Designing a minibinder against an M67 family metallopeptidase from Helicobacter

Target sequence: MCLKLSTQHYQALLEHATKDSKLECCGYLLGYSQQNQNILNSIYPMRNAHSFPQTHFAFVPQEQLQVFHHCKSQNLQIIGIYHSHPSSPPIPSKEDLRFAYFEELSFLIISLQYGINLASYRISHNHTREERIEILGNSLR

Starting binder: MSDIEQAKAFFTGMLDEIEAAIDNPGVVPPREIARRANQLHIPLIHLRKMTPGDPEAEAQMARLEELVERFRQ

This is the structural model for those sequences.
């Protein structure tokens, strides 16, 4: 199990997570899934609509339509979601564990607690498994 | 219809497609059905949070749970 992304993707994630670093940022990971590997093409930043965005995130349901339409028009798949933890380690909360029935999606967490630390998880039915993050140079050969 | 009602209608369409895929094996690969179920689950969680007590939101989540259970069998 692996989430593959470029240094440009990594920088885009950091830019979003540090733009308002006291609040959780969130969004979708878009790309392709192949042989237990999720290969990032682009992030889709989302508004955090939660009433307590310092420690929680929520997507606006109607904004989901824009993501689904974008994926269809660009021939992309939703391969996961990401969010930041401004003041906690990159470990899924109990709430995060409820997002998935099957291990198809990557759940990327960006912690800002003690510097920048990334971890990614596959989640199914109250089970979690940390997956490897591969940060590739400028492009895949 | 309102933005939230449009979203609910879209989610019903996704549920219909997932159900059809489960009921007609060989058209959609099983791993794709699993991926679609996960993709719909995320917005349904947030719909429930943003519309507490909405019977349609609860029914959509319950329908997805039922489809997932059928798919596992």
């Amino acid at each position: 199990m692996c989430l593959k992304l470029s240094t440009q993707h990594y920088q885009a994630l950091l830019e979003h997570a540090t733009k308002d670093s006291k609040l959780e940022c969130c969004g979708y990971l878009l790309g392709y899934s192949q042989q237990n590997q999720n290969i990032l093409n682009s992030i889709y930043p989302m508004r955090n609509a939660h009433s307590f965005p310092q420690t929680h995130f929520a997507f606006v349901p109607q904004e989901q339509l824009q993501v689904f339409h974008h994926c269809k028009s660009q021939n992309l798949q939703i391969i996961g979601i990401y969010h930041s933890h401004p003041s906690s380690p990159p470990i899924p909360s109990k709430e995060d564990l409820r997002f998935a029935y099957f291990e198809e999606l990557s759940f990327l967490i960006i912690s800002l607690q003690y510097g920048i630390n990334l971890a990614s998880y596959r989640i199914s039915h109250n089970h979690t498994r940390e997956e490897r993050i591969e940060i590739l140079g400028n492009s895949l050969r | 219809m309102s933005d939230i009602e449009q979203a609910k209608a879209f989610f019903t369409g996704m549920l219909d497609e997932i159900e059809a895929a489960i009921d007609n094996p060989g058209v959609v690969p099983p791993r794709e059905i699993a991926r679609r179920a996960n993709q719909l689950h995320i917005p349904l969680i947030h719909l429930r949070k943003m519309t507490p007590g909405d019977p349609e939101a609860e029914a959509q989540m319950a329908r997805l749970e039922e489809l997932v259970e059928r798919f596992r069998q």

The structures and binding effects described here are all computed, and only experiments could confirm them.

What happens with glycine in place of Gln6 and leucine in place of Phe10, in the binder's first helix? The mutant is predicted to bind more weakly than the starting design, our reference. Phe10 lies against the target's Leu65, Phe68 and His69, and the smaller leucine no longer reaches His69. Position 6 only grazes the target either way, but glycine tends to loosen a helix, so either substitution could be responsible.

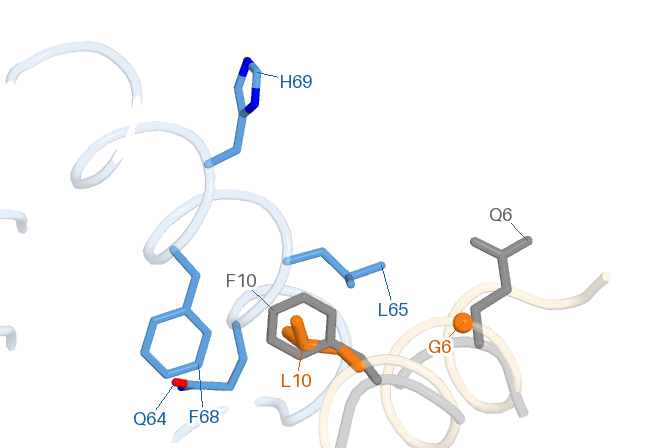
Glycine for Gln6 and leucine for Phe10 near the target's Leu65, Phe68 and His69, with old side chains gray, new ones orange and target residues blue. In every panel, a dashed line is a polar contact in that particular model; the discussion ignores those that don't recur across predictions.

How about methionine in place of Ile42 and tyrosine in place of Pro43, in the second helix? Predicted affinity falls. Methionine keeps the target's Tyr28 but trades Phe59 for Ile81 and Phe99, while tyrosine keeps Gln64 and loses Phe68. The binder's Gln39 also loses a hydrogen bond to the target's backbone, suggesting that the longer side chains shift the helix.

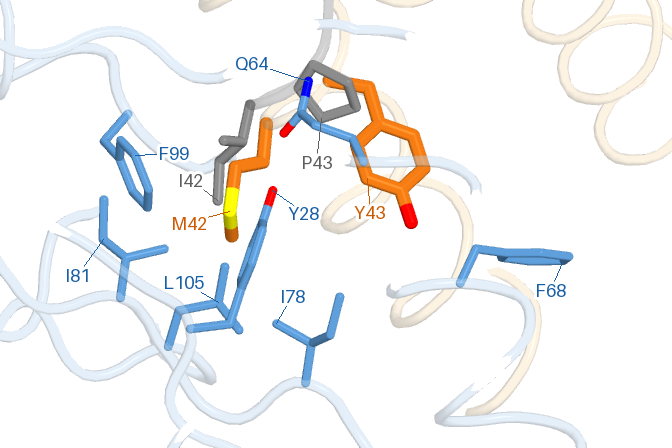
Methionine for Ile42 and tyrosine for Pro43, with the target's Tyr28, Gln64, Phe68, Ile81 and Phe99.

Suppose we put lysine in place of Arg35 and histidine in place of Arg72? Predicted affinity hardly moves. Lysine turns a contact with the target's Gln77 into a hydrogen bond and also reaches Glu104. In the third helix, histidine gives up a hydrogen bond to the backbone of target Tyr101 and rests against Phe102 instead.

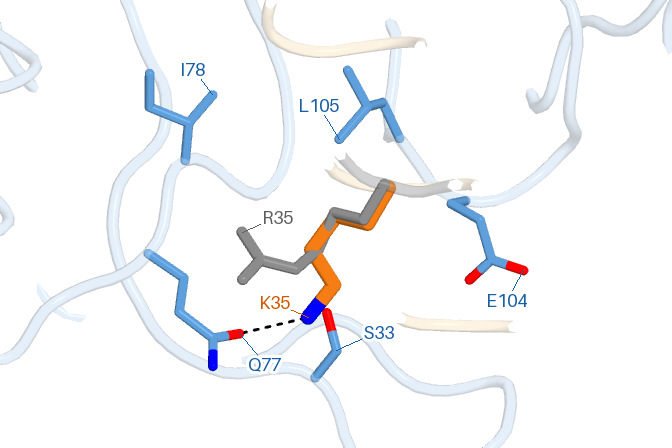
Lysine for Arg35, with the target's Gln77 and Glu104.

What of serine in place of Phe11, with methionine in place of Ile42? This is expected to be a much weaker binder. Phe11 only brushes the target's Pro61, and serine makes no lasting contact. Methionine leaves target Tyr28, keeps Phe59 and adds Ile81 and Phe99. These contacts hardly explain so large a drop; losing the phenylalanine may also weaken the binder's own core.

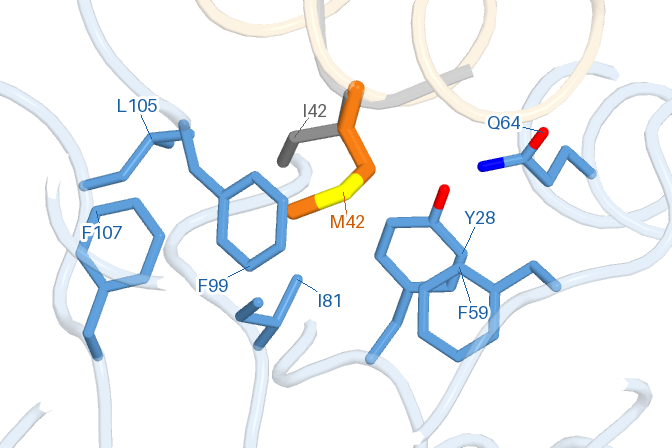
Methionine for Ile42, with the target's Tyr28, Phe59, Ile81 and Phe99.

How does the third helix respond to phenylalanine in place of both Leu64 and Arg72? The mutant scores level with the reference. Position 64 still meets the target's Tyr101, and position 72 again swaps its backbone hydrogen bond for contact with Phe102. That bond appears to be replaceable.

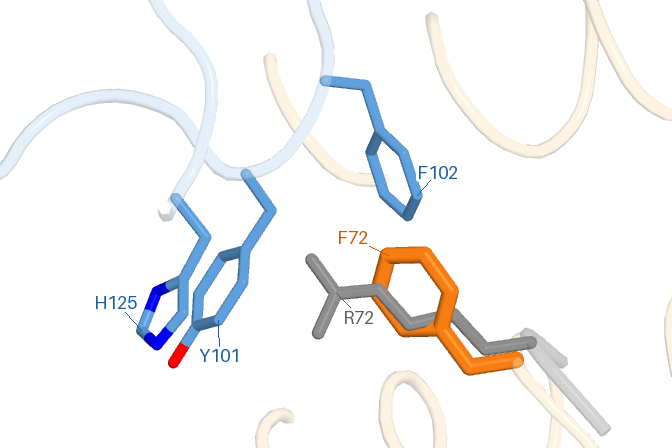
Phenylalanine for Arg72, with the target's Tyr101 and Phe102.

And leucine in place of both Met14 and Val68? No real change in binding is predicted. Leu14 covers the target's Phe68 as methionine does. The binder's Leu68 drifts from target Tyr101 and Phe102, which valine touches, but His41 picks up Phe102, perhaps compensating.

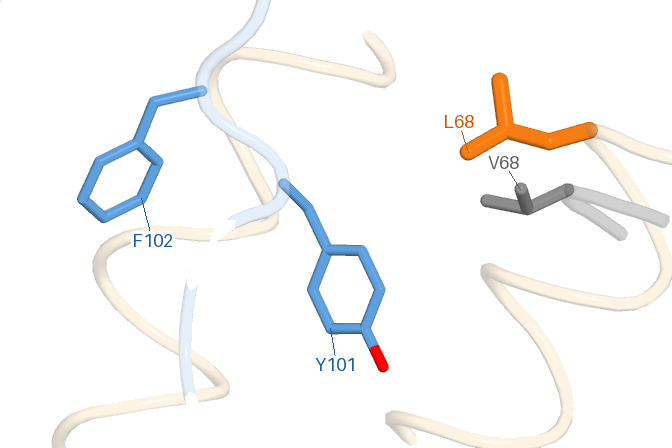
Leucine for Val68, with the target's Tyr101 and Phe102.

What follows from alanine in place of Met50 and histidine in place of Phe71? The mutant is predicted to bind more tightly, and it becomes the reference. Alanine keeps the target's Pro61 while releasing Ala49, and histidine offers Phe102 a more polar ring. Neither adds a contact, but the binder's Arg31 gains a hydrogen bond to target Asn36 and a salt bridge to Glu104. The benefit may therefore come from a small resettling of the binder.

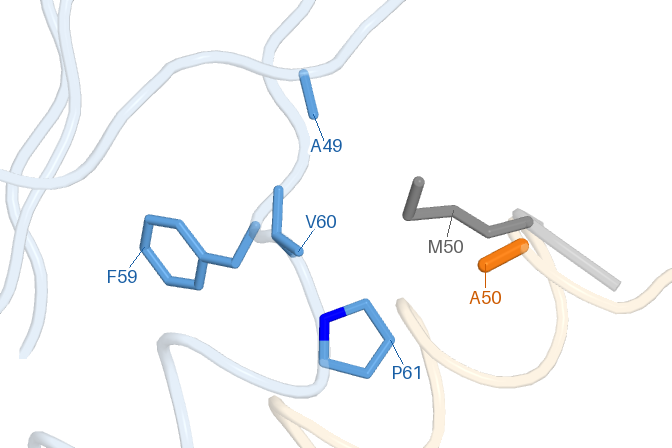
Alanine for Met50, with the target's Ala49 and Pro61.

Next, what about tyrosine in place of Phe11 and aspartate in place of Asn38? Predicted affinity rises, and both substitutions are carried forward. Tyrosine exchanges a firm contact with the target's Leu65 for light ones across that helix. Aspartate keeps asparagine's hydrogen bonds to the backbone of target Tyr101 and Phe102 and adds one to the backbone of Glu104. A carboxylate suits a loop presenting backbone NH groups, a plausible source of the gain, though tyrosine may share the credit.

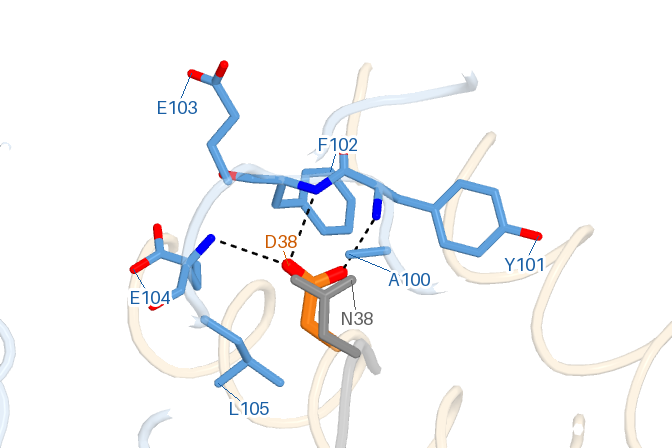
Aspartate for Asn38, with the target's loop from Ala100 to Leu105.

What would asparagine in place of Phe10 and tryptophan in place of His46 do? The pair is expected to hurt badly. Asparagine keeps only the target's Leu65, leaving Phe68 and His69. Tryptophan retains histidine's neighbors, target Phe57, Ala58, Phe59 and Phe99, and adds Gln64, but loses the hydrogen bond to the Phe59 backbone. Extra bulk probably cannot repay the loss of both that bond and a hydrophobic patch.

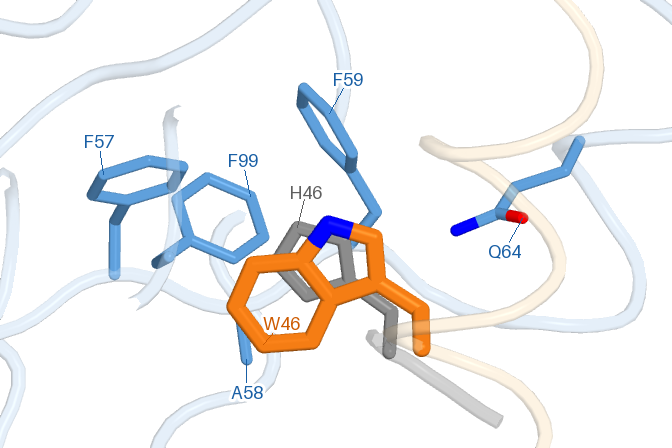
Tryptophan for His46, with the target's Phe57, Ala58, Phe59, Gln64 and Phe99.

How do glutamate in place of Tyr11 and leucine in place of Arg31 fare? Predicted affinity stays about the same. Glutamate loses tyrosine's light contacts. Leucine still touches the target's Glu104, without the salt bridge or the hydrogen bond to Asn36. It also removes a positive charge near target Arg122, and relief of that repulsion may offset the losses.

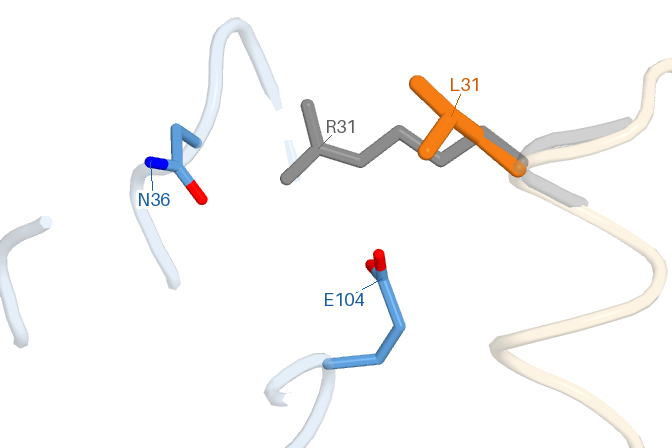
Leucine for Arg31, with the target's Asn36 and Glu104.

What if we try serine in place of Pro43 and arginine in place of Ala50? The mutant scores neither above nor below the reference. Serine only skims the target's Gln64 and Phe68, where proline sits snugly, and arginine meets Pro61 just as alanine does. Position 50 seems to accept very different sizes.

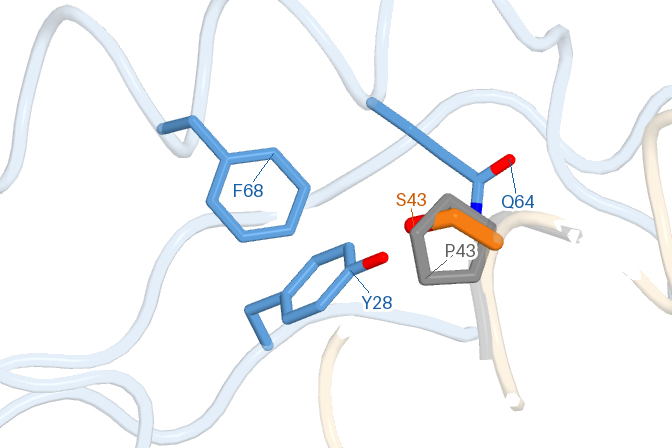
Serine for Pro43, with the target's Tyr28, Gln64 and Phe68.

What about tyrosine in place of Arg35 and leucine in place of Ile42? The mutant scores far below the reference, and its placement on the target is too uncertain to read contacts from. In the reference, Arg35 forms a salt bridge with the target's Glu104, and Ile42 nestles among Tyr28, Phe59, Ile81, Leu105 and Phe107. Tyrosine lacks the charge and leucine branches differently, so either might upset the fit.

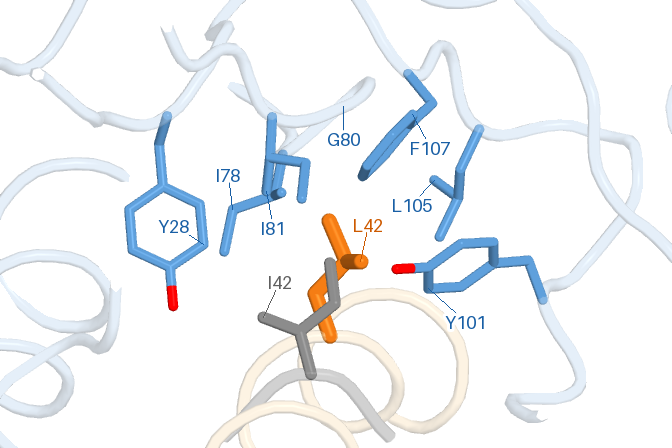
Leucine for Ile42, with the target's Tyr28, Ile81, Leu105 and Phe107.

And leucine in place of Phe10, paired with isoleucine in place of Val68? These are expected neither to help nor to hurt. Leucine again holds the target's Leu65 and Phe68 without His69, and isoleucine keeps valine's contacts with Tyr101 and Phe102. The His69 contact thus looks dispensable, which casts some suspicion on the glycine in the first mutant, although the reference has changed since.

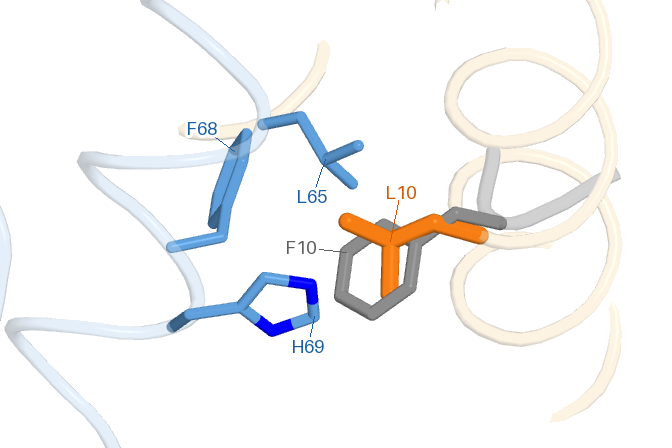
Leucine for Phe10, with the target's Leu65, Phe68 and His69.

What comes of lysine in place of Pro43 and valine in place of His71? Predicted affinity falls sharply. Valine still touches the target's Phe102. Lysine keeps Gln64 but leaves Phe68, which the binder's Met14 loses too. Tyrosine at 43 came with the same losses, so a large side chain here may push the binder off that ring, though valine could also contribute.

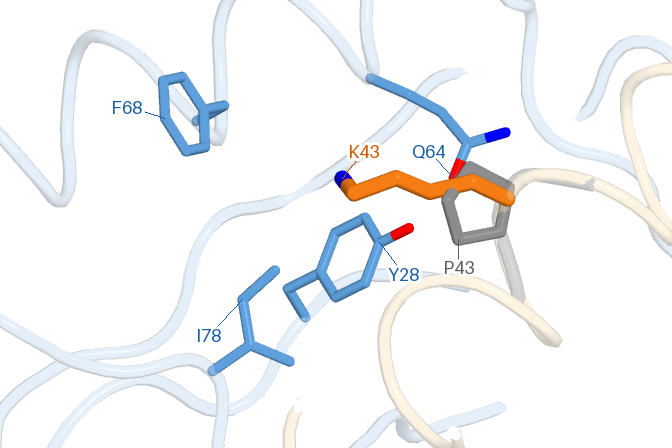
Lysine for Pro43, with the target's Gln64 and Phe68.

How about asparagine in place of Arg31 and tyrosine in place of Ile42? The mutant is predicted to bind more weakly. Asparagine loses the bonds to the target's Asn36 and Glu104. Tyrosine turns from Tyr28, Leu105 and Phe107 toward Phe57 and Phe99, while the binder's His46 loses contact with target Phe59 and Phe99. Since the mutant with Leu31 absorbed the loss of the same bonds, crowding by tyrosine is the likelier cause.

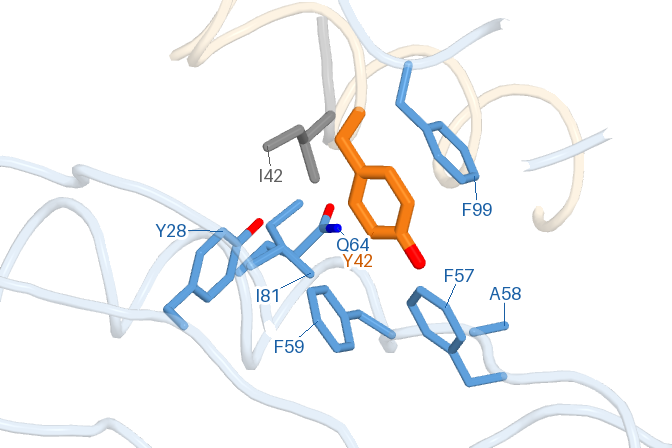
Tyrosine for Ile42, with the target's Tyr28, Phe57, Phe59, Ile81 and Phe99.

What happens with alanine in place of Asp38 and valine in place of Ile45? A much weaker binder is expected. Valine still meets the target's Phe99. Alanine stays beside Phe102 and Leu105, but its side chain cannot hydrogen-bond to the loop's backbone, and the binder's Arg31 loses its salt bridge to target Glu104 as well. The missing aspartate is the more likely explanation.

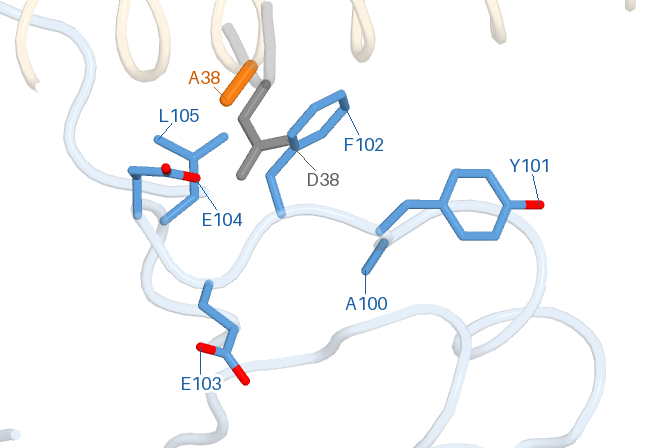
Alanine for Asp38, with the target's loop from Ala100 to Leu105.

What of tyrosine in place of Arg35 together with histidine in place of Asp38? This mutant scores far below the reference. Tyrosine leaves the target's Glu104 for Gln77, and histidine keeps only Phe102, with none of aspartate's hydrogen bonds. The binder's Arg31 also lets go of target Asn36 and Glu104. The polar network around this loop comes apart, and both substitutions may play a part.

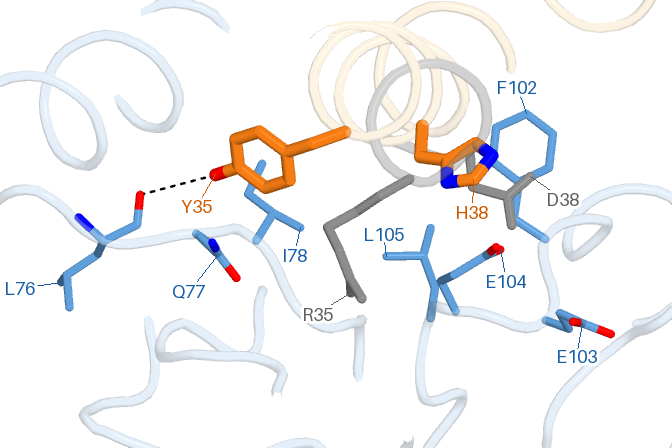
Tyrosine for Arg35 and histidine for Asp38, with the target's Gln77, Phe102, Glu104 and Leu105.

And what do lysine in place of Arg31 and alanine in place of Pro43 bring? The pair is expected to help, and the mutant becomes the reference. Lysine keeps the hydrogen bond to the target's Asn36 and the salt bridge to Glu104, without arginine's closeness to the positive Arg122. Alanine keeps Phe68, gives up Gln64, and generally suits the middle of a helix better than proline. Either could account for the gain.

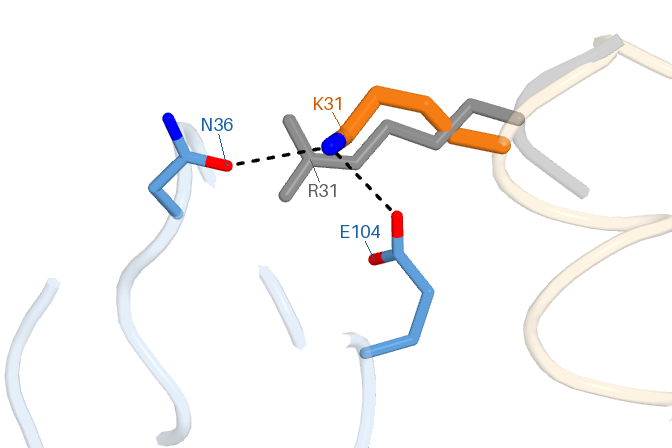
Lysine for Arg31, with the target's Asn36 and Glu104.

This is the best design overall, predicted to bind far more tightly than the start and modelled with a confident interface. It carries Tyr11, Lys31, Asp38, Ala43, Ala50 and His71.

Final binder: MSDIEQAKAFYTGMLDEIEAAIDNPGVVPPKEIARRADQLHIALIHLRKATPGDPEAEAQMARLEELVERHRQ

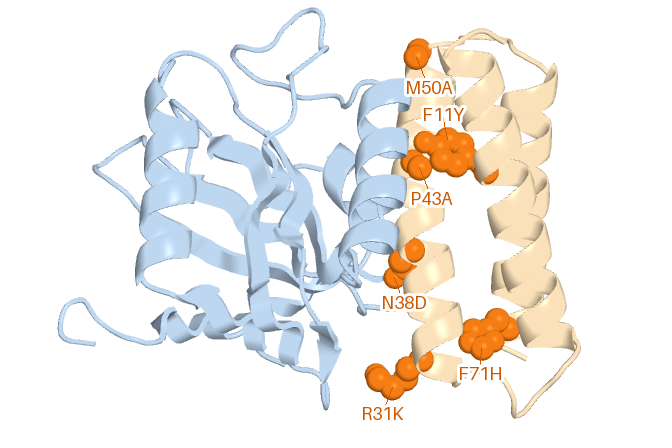
The final complex, with the target pale blue, the binder pale orange and the side chains that differ from the start as orange spheres.

So what does this target want from a binder? The predictions favor an interface carried by the second helix, with the caution that every substitution was tried alongside another. They favor isoleucine at 42, among the target's Phe59, Ile81, Phe99 and Phe107, and a short hydrogen-bond acceptor at 38, preferably aspartate, facing the backbone of Tyr101 and Phe102. The binder's His41 and His46 add hydrogen bonds to the target's backbone. Lys31 and Arg35 pair with target Glu104, though the charge at 31 appears optional.

Toward the target's Leu65 and Phe68, the predictions favor a hydrophobic side chain at binder position 10 and a small one at 43. Positions 50, 68 and 72 look forgiving. Best avoided, on the same computed evidence, are methionine, leucine or tyrosine at 42, large residues at 43, alanine or histidine at 38, tyrosine at 35, and the pairing of asparagine at 10 with tryptophan at 46.